# Reshaping an antibody Fv against a bacterial plasmid stabilization protein

The surface at issue on this bacterial plasmid stabilization protein comprised its N-terminal strand, a pair of later strands with the alanine-rich loop between them, and the edges of nearby helices.

Target sequence: MITLLAKAERDLRRIGPGPQRGRILAGLRDLDAGSDNLDTKALVGSAPWLRLRVGDYRVLYRDTDSAAGVVHVITRIVHRRELDRAVTTLPEG

Starting antibody Fv: VH: EVQLLESGGGLVQPGGSLRLTCATSGFTSSHIIMSWVRQAPGKGLEWVSSYRQSSGSTYYADSVKGRFTISRDNSKSTLSLHMNSLRAEDSALYFCAKLDSGSYYDSNKGSWGQGTLVTVSS VL: DIQMTQSPSTLSASVGDRVTITCRASQSVSTLLAWYQQKPGKAPKLLIYTARMLQSGVPSRFSGSGSGTEFTLTISSLQPDDFATYYCQHLLDFPPTFGQGTKVEIK

Predicted complex (target, then binder):
Amino acid sequence: MITLLAKAERDLRRIGPGPQRGRILAGLRDLDAGSDNLDTKALVGSAPWLRLRVGDYRVLYRDTDSAAGVVHVITRIVHRRELDRAVTTLPEG
Amino acid sequence: EVQLLESGGGLVQPGGSLRLTCATSGFTSSHIIMSWVRQAPGKGLEWVSSYRQSSGSTYYADSVKGRFTISRDNSKSTLSLHMNSLRAEDSALYFCAKLDSGSYYDSNKGSWGQGTLVTVSS
Amino acid sequence: DIQMTQSPSTLSASVGDRVTITCRASQSVSTLLAWYQQKPGKAPKLLIYTARMLQSGVPSRFSGSGSGTEFTLTISSLQPDDFATYYCQHLLDFPPTFGQGTKVEIK
Repeated sequence: MITLLAKAERDLRRIGPGPQRGRILAGLRDLDAGSDNLDTKALVGSAPWLRLRVGDYRVLYRDTDSAAGVVHVITRIVHRRELDRAVTTLPEG
Repeated sequence: EVQLLESGGGLVQPGGSLRLTCATSGFTSSHIIMSWVRQAPGKGLEWVSSYRQSSGSTYYADSVKGRFTISRDNSKSTLSLHMNSLRAEDSALYFCAKLDSGSYYDSNKGSWGQGTLVTVSS
Repeated sequence: DIQMTQSPSTLSASVGDRVTITCRASQSVSTLLAWYQQKPGKAPKLLIYTARMLQSGVPSRFSGSGSGTEFTLTISSLQPDDFATYYCQHLLDFPPTFGQGTKVEIK
């Protein structure tokens, strides 16, 4: 299950329609499906936060459990050059 | 397309046992939680049990803990509910369901079977 | 356990009416709430997932709103096909409890 927080929704709108947003949305669909071919990684020093790589973009998220399955809570969708700054704004733990 | 088909309902005496089966097909996610939900005649919906496919974790309503066991046979794509020590209050239509997927992109959303009737009567 | 309370338990309405059903959780369930429609002798049908999202194939006269502890299902213009019982369910944690149901009847 994918839940986009307000900042992530705004990030996605700022990227706008086109091939980049299409690829990001496909990556989110694959994340929801539990695909094992995704480029995911834990953010060093920022547990429990993870990132999904989609081209030049990074999807920042964490997993939470629910009675309907795993919820991927997407907090930010940023260009790789903005990653370090975006990570400093993630909530602790 | 997701398909769920329950079977194994019937008439049973109090203290008896019954095994419900749900044939499952068309799932595309490894993060699926399958559930049994029951409805007594003229009453509301009551969650009974869930099985997390990714880990094999099992969950039970307090009213059935210790009496019911949920399991999955991966080779046959079936979900089972083994019901022991049955009581009159267990009489219900039992649905197999994939409850709310919550996914914007999940083709497996909100699928329910037709239900199988369990009657516990002396 | 999280208790889900629906109101009203029964609602009499006419075709064309705006119908609102409320579901209240005893503690926050965030947006992890579903709405179902059930007709006699049939399985429940998912209408709304994640509190606000319309399931594919569900008419646009249905809408959901809310987060946290208070949620609404609205039918903007009731149709003959909408006379049924409606249930909310939270999916935050186990047990994922249902509301007691709201029966929508013809006036």

Residues are numbered sequentially along each chain, without an antibody numbering scheme. All structures and binding outcomes here were computed, and none was measured. Each trial modified the baseline, meaning the best design up to that point.

## Trial 1: heavy-chain D106N

The starting design had no reliable placement on the target, so heavy-chain D106, in CDR-H3, had no assignable contacts. With D106N introduced, binding was predicted to stay about the same. Removing this charge left the placement uncertain, and the baseline stood.

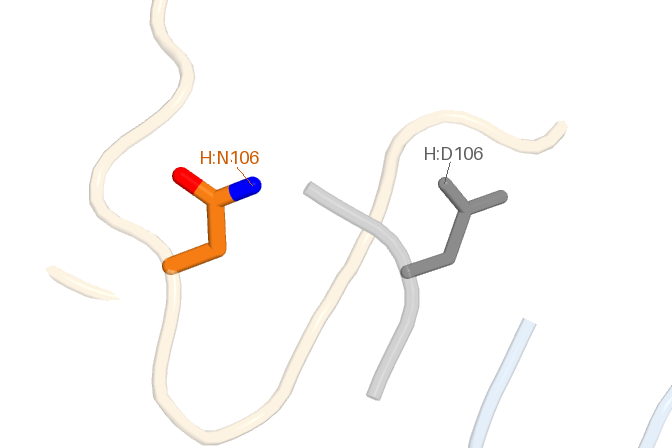
Heavy-chain D106N, with the old binder overlaid on the new pose and no target residue near enough to draw; close-ups show old side chains in gray, new ones in orange and target residues in blue. Each close-up shows one of several predicted models, with close polar atoms joined by dashes; the text counts only contacts that most of the models share.

## Trial 2: heavy-chain H31Q, R52H, G102I and light-chain L91M

These substitutions spanned all three heavy-chain CDRs and CDR-L3, at positions with no established partners. When they were modeled, the complex was destabilized. The variant was dropped, with no dependable contacts to explain the loss.

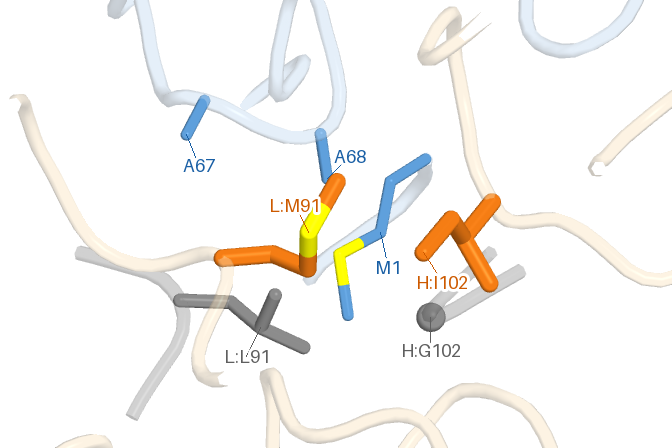
Light-chain L91M and heavy-chain G102I beside target M1, A67 and A68.

## Trial 3: heavy-chain S29I and light-chain L91D, L92K, D93W

Heavy-chain S29I altered CDR-H1, while the others charged two CDR-L3 leucine positions and added a tryptophan, again without known contacts. The variant underperformed the baseline in the prediction. Its placement remained unresolved, and it was set aside.

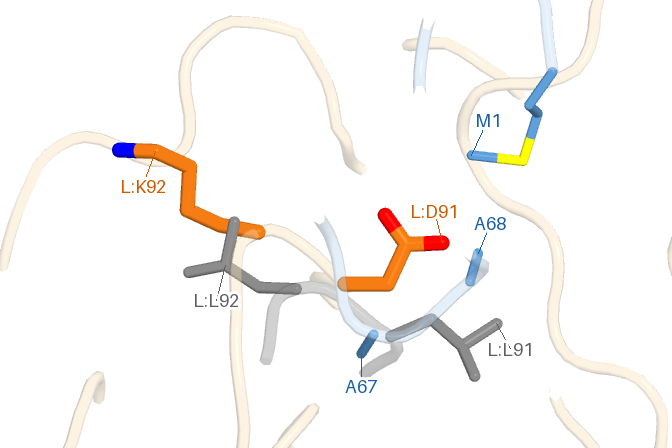
Light-chain L91D and L92K near target M1, A67 and A68.

## Trial 4: heavy-chain S103P and light-chain L32F

Proline entered CDR-H3 and phenylalanine entered CDR-L1, replacing residues whose contacts were unknown. Against the baseline, this variant was expected to bind more weakly. No trustworthy pose showed why, and the pair was rejected.

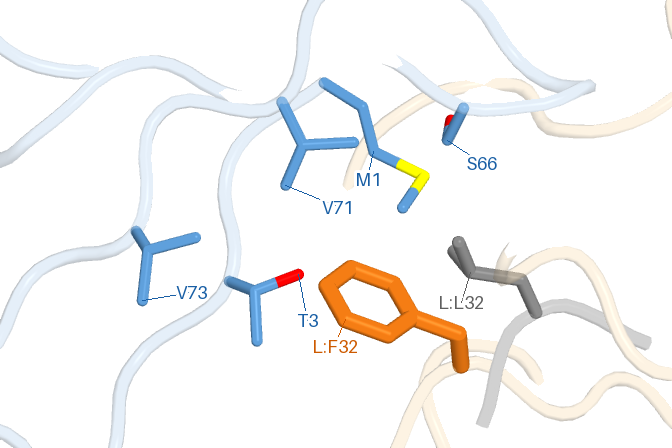
Light-chain L32F with target M1, T3, S66, V71 and V73.

## Trial 5: light-chain D93F

Light-chain D93F exchanged a CDR-L3 acid of undefined role for an aromatic ring. Predicted binding went down. The pose stayed too uncertain to supply a reason, and the starting design remained the baseline.

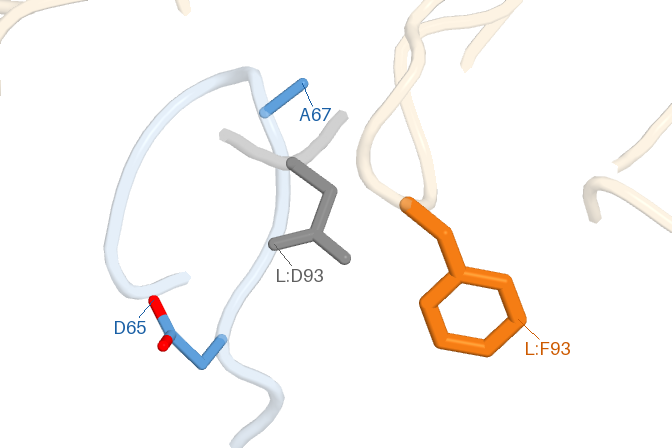
Light-chain D93F near target D65 and A67.

## Trial 6: heavy-chain H31R, I33V, S101N, D106N

Heavy-chain H31R and I33V changed CDR-H1, and S101N and D106N changed CDR-H3, all at positions still lacking defined contacts. With these introduced, binding was predicted to improve, and the variant became the baseline.

A credible pose emerged. Heavy-chain R31 lay against target G34 and hydrogen-bonded to target H72, while heavy-chain V33 rested on target A68. Heavy-chain N101 grazed target M1, and heavy-chain N106 had no consistent partner. Arginine's reach and valine's compactness plausibly suited this surface, but neither was tested alone.

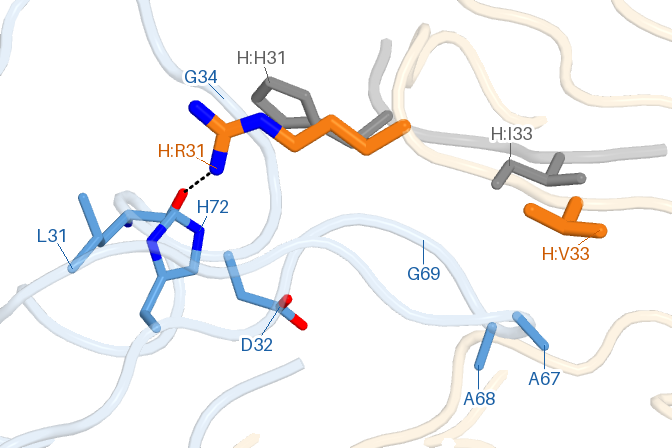
Heavy-chain H31R and I33V with target L31, D32, G34, A67, A68, G69 and H72.

## Trial 7: heavy-chain R52K

Heavy-chain R52, in CDR-H2, hydrogen-bonded to the backbone of target S66. When R52K was modeled, the stability of the complex was essentially unaffected. Lysine formed a salt bridge with target D65 instead, and heavy-chain L99 lost its packing on target A68. The changes may have offset each other, and arginine stayed.

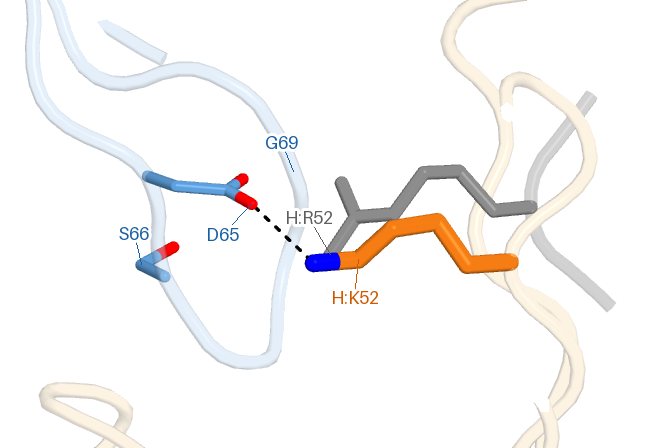
Heavy-chain R52K beside target D65, S66 and G69.

## Trial 8: heavy-chain G110A

Heavy-chain G110, near the end of CDR-H3, made no lasting contact with the target. The G110A variant fell short of the baseline in the calculation and was discarded. It no longer docked convincingly, perhaps because the loop needed a backbone shape that glycine adopts more easily.

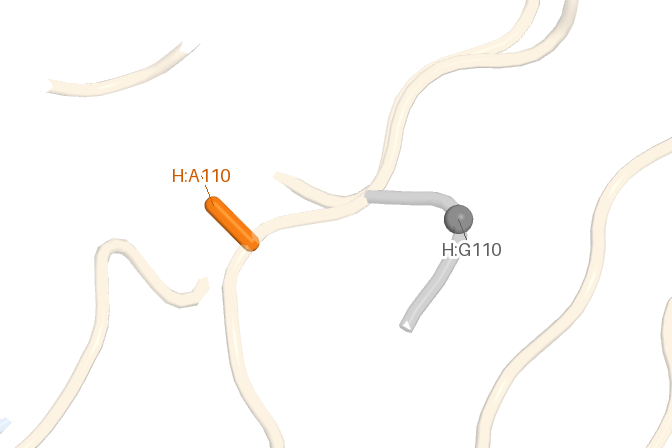
Heavy-chain G110A overlaid on the earlier pose, with no target residue in drawing range.

## Trial 9: heavy-chain S29D, L99Y and light-chain T50H, P96R

Heavy-chain S29 brushed target D32 and A33, and heavy-chain L99 packed against target A68. Light-chain T50 packed against and hydrogen-bonded to target T3, while light-chain P96 rested on target A67. Compared with the baseline, the S29D, L99Y, T50H and P96R variant was expected to bind far more weakly.

It lost its defined pose and was rejected. Three larger side chains at close contacts may have caused crowding, and the new aspartate may have repelled target D32.

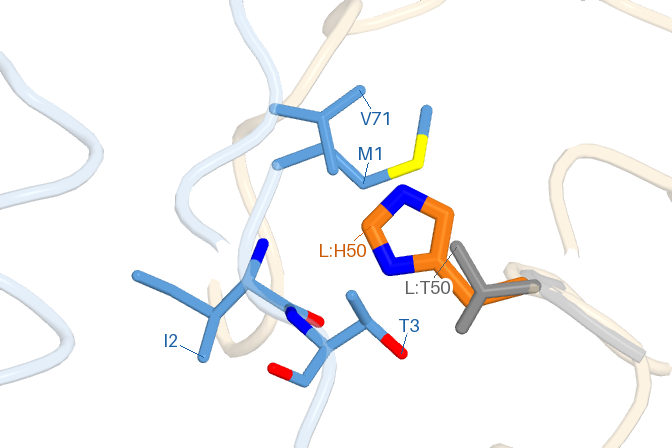
Light-chain T50H overlaid on the earlier pose, with target M1, I2, T3 and V71.

## Trial 10: heavy-chain L99I

Heavy-chain L99I moved the branch point of the CDR-H3 side chain lying against target A68. Predicted binding stayed put. Isoleucine only skimmed that alanine, suggesting some tolerance for looser hydrophobic packing. Leucine was retained.

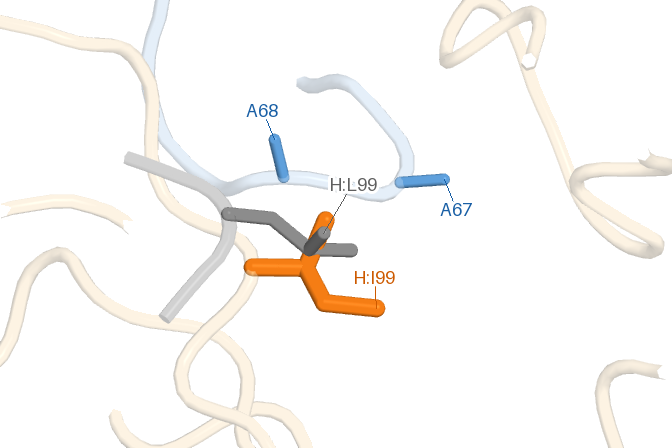
Heavy-chain L99I beside target A67 and A68.

## Trial 11: heavy-chain S29K, R52H, Y105H and light-chain L32Q

Heavy-chain S29 lightly touched target D32 and A33, and heavy-chain R52 bonded to the target S66 backbone. Heavy-chain Y105 packed on target R29 and hydrogen-bonded to target D32, while light-chain L32 grazed target S66 and V71. With S29K, R52H, Y105H and L32Q introduced, binding was predicted to weaken greatly.

No reliable pose survived, and the baseline held. The shorter histidines may have missed the former hydrogen-bond partners, though no single cause was isolated.

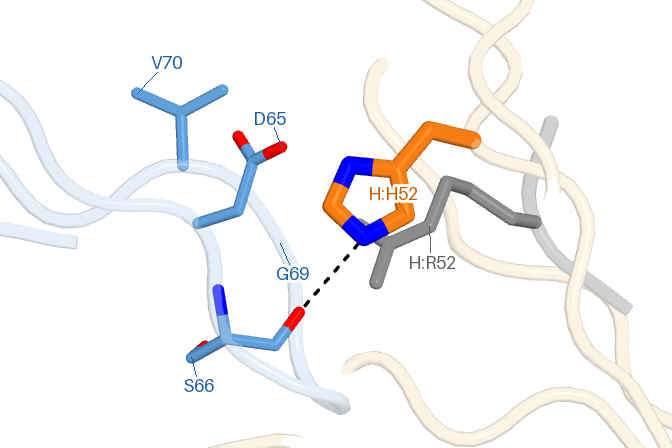
Heavy-chain R52H with target D65, S66, G69 and V70.

## Trial 12: heavy-chain R52Y and light-chain L92Y, D93T, F94R

Heavy-chain R52 held the target S66 backbone. In CDR-L3, light-chain L92 skimmed target D65, S66 and A67, light-chain D93 skimmed target A67, and light-chain F94 packed against it. When R52Y, L92Y, D93T and F94R were modeled, the complex was about as stable as before.

Heavy-chain Y52 bonded to the target A67 backbone and packed on target A67 and G69. Light-chain R94 kept the packing, bridged to target D65 and bonded to the target S66 backbone, possibly covering for the removed arginine. Light-chain Y92 and T93 remained peripheral, and light-chain T50 lost its hydrogen bond to target T3. The baseline was kept.

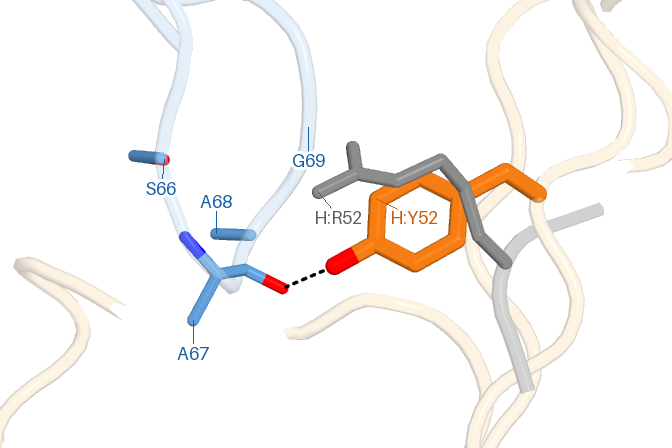
Heavy-chain R52Y with target S66, A67, A68 and G69.

## Trial 13: light-chain R52K, D93S

Light-chain R52, in CDR-L2, formed a salt bridge with target E9 and a hydrogen bond to the target L4 backbone, while light-chain D93 just reached target A67. The R52K and D93S variant performed like the baseline in the prediction and was not adopted.

Lysine kept only the salt bridge, suggesting that charge mattered most, and serine still grazed the alanine. Heavy-chain Y104 gained packing on target I2, but heavy-chain L99 lost its packing on target A68 and light-chain T50 its bond to target T3.

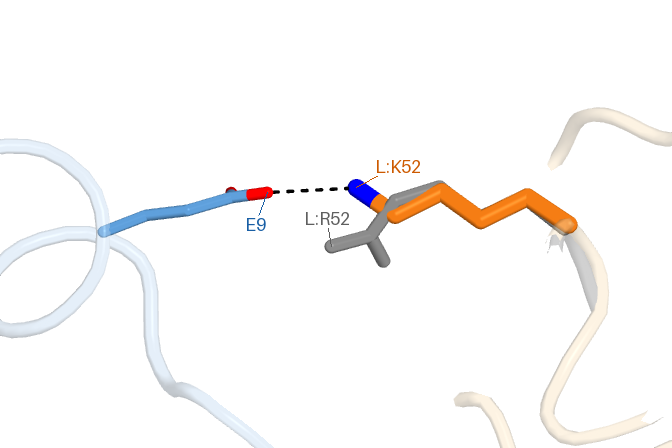
Light-chain R52K and target E9, with the old binder overlaid on the new pose.

## Trial 14: heavy-chain S103P and light-chain L91I

Heavy-chain S103 had no persistent contact. Light-chain L91 packed on target A68 and shared a backbone hydrogen bond with target A67. Against the baseline, the S103P and L91I variant was expected to bind more tightly, and it was carried forward.

The pose shifted. Light-chain I91 kept both interactions and added packing on target M1, while heavy-chain P103 brushed target A33. Heavy-chain R31 gained packing on target V70, and light-chain T31 and Y49 gained hydrogen bonds to target T3 and D32, respectively. Heavy-chain Y104 and Y105 left target L4 and R29, and light-chain T50 lost its bond to target T3.

Isoleucine may have fitted better while proline stiffened CDR-H3. Neither was isolated, and the same proline had been in the weaker-predicted pair of trial 4.

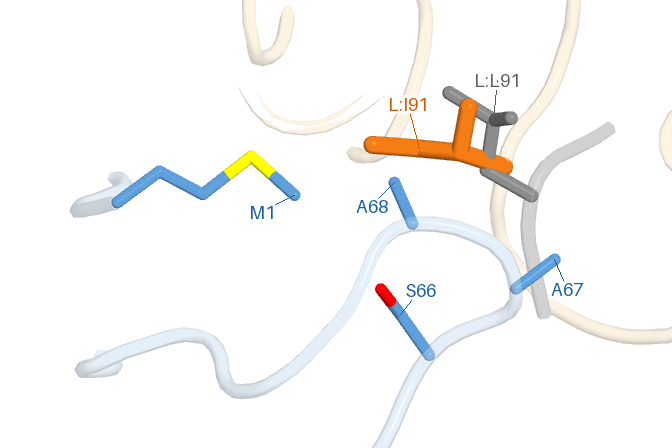
Light-chain L91I with target M1, S66, A67 and A68.

## Trial 15: heavy-chain R52Q, G102R

Heavy-chain R52 still bonded to the target S66 backbone, and heavy-chain G102 lay just within reach of target D32. With R52Q and G102R, predicted binding fell sharply. The pose became unreliable, and both were dropped. Arginine may have been too bulky for the glycine's place despite the nearby acid, or glutamine may have lost the backbone bond.

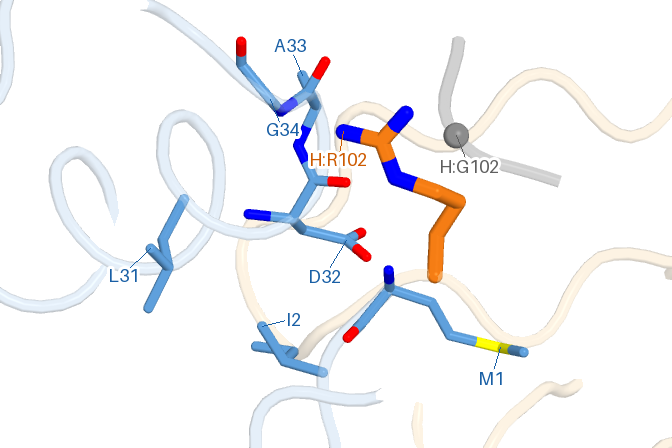
Heavy-chain G102R overlaid on the earlier pose, with target M1, I2, L31, D32, A33 and G34.

## Trial 16: heavy-chain R52H and light-chain T50Q

Heavy-chain R52 supplied the same backbone bond, while light-chain T50 packed along target M1, I2 and T3 and hydrogen-bonded to the I2 backbone. With R52H and T50Q introduced, binding was predicted to weaken greatly, so the baseline stood.

The variant had no dependable pose. Glutamine may have been too long for threonine's snug site, but the histidine was equally suspect, having appeared in two other losing combinations.

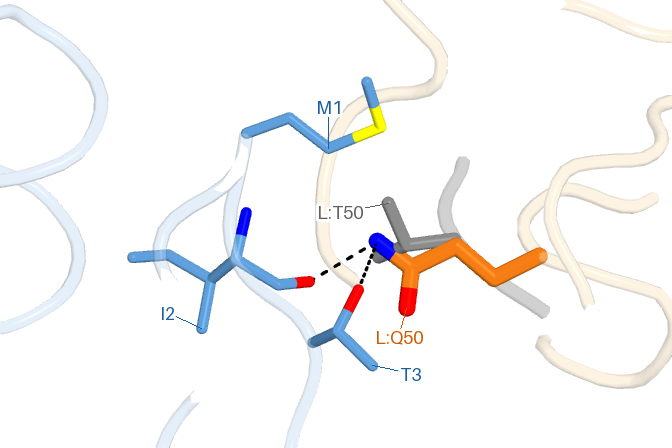
Light-chain T50Q beside target M1, I2 and T3.

## Trial 17: heavy-chain Y104G

Heavy-chain Y104, in CDR-H3, had no steady partner in the shifted pose. When Y104G was modeled, the complex was greatly stabilized, and the variant became the baseline.

Glycine made no steady contact either. However, heavy-chain L99 and K109 gained packing on target M1, and heavy-chain D100 traded its packing and backbone bond with target A68 for a hydrogen bond to the M1 backbone. Removing the ring and freeing the backbone probably let the loop settle around the target's N-terminus.

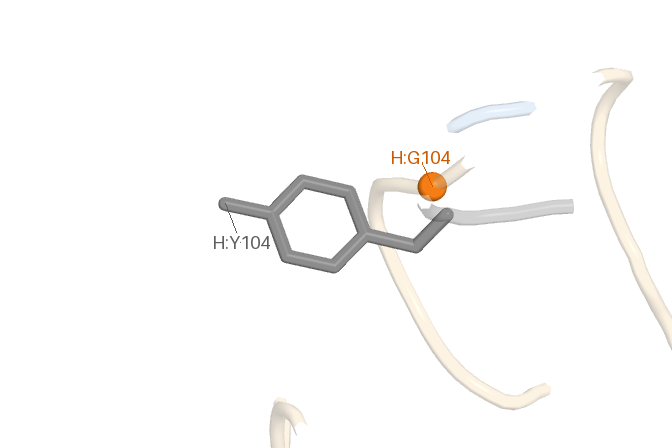
Heavy-chain Y104G, with no target residue close enough to draw.

## The resulting design

The best design carried heavy-chain H31R, I33V, S101N, S103P, Y104G and D106N, plus light-chain L91I. It was predicted to bind far better than the start, with a confidently modeled interface.

Its sequence: VH: EVQLLESGGGLVQPGGSLRLTCATSGFTSSRIVMSWVRQAPGKGLEWVSSYRQSSGSTYYADSVKGRFTISRDNSKSTLSLHMNSLRAEDSALYFCAKLDNGPGYNSNKGSWGQGTLVTVSS VL: DIQMTQSPSTLSASVGDRVTITCRASQSVSTLLAWYQQKPGKAPKLLIYTARMLQSGVPSRFSGSGSGTEFTLTISSLQPDDFATYYCQHILDFPPTFGQGTKVEIK

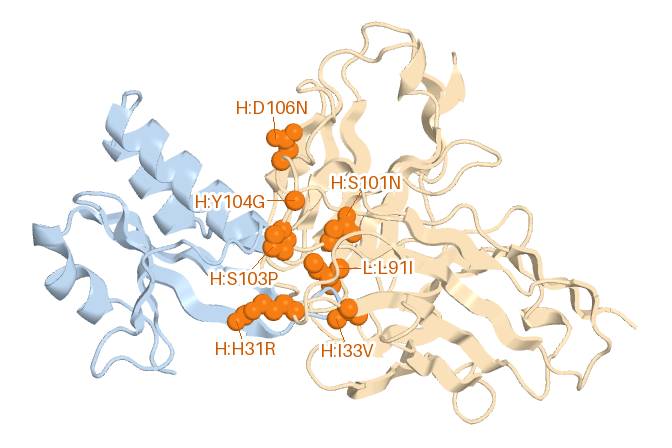
The complete complex, with the target in pale blue, the binder in pale orange and the side chains that differ from the start as orange spheres.

## What the predictions favored

The predictions favored enclosing two largely nonpolar target features. Target M1 was surrounded by heavy-chain L99 and K109 and light-chain Y49, T50 and I91. Target A67 and A68 were covered by heavy-chain V33 and L99 and light-chain I91, F94 and P96, mostly compact hydrophobic side chains. Light-chain L32 and M53 added packing on target V71 and I2.

Positive charges suited the surrounding acids: heavy-chain R31 paired with target D63, heavy-chain K109 with target D32, and light-chain R52 with target E9. Small hydroxyl residues, light-chain T31 and T50, matched the target's N-terminal strand. Heavy-chain position 52 accepted long hydrogen-bond donors, namely arginine, lysine or, with other changes, tyrosine. In CDR-H3, the models preferred glycine at heavy-chain positions 104 and 110.

The substitutions to avoid were heavy-chain G110A and light-chain D93F, each unfavorable alone, the latter only in the starting design. Histidine or glutamine at heavy-chain 52 or light-chain 50, and bulky replacements for heavy-chain G102, also fared poorly, though only ever in combination.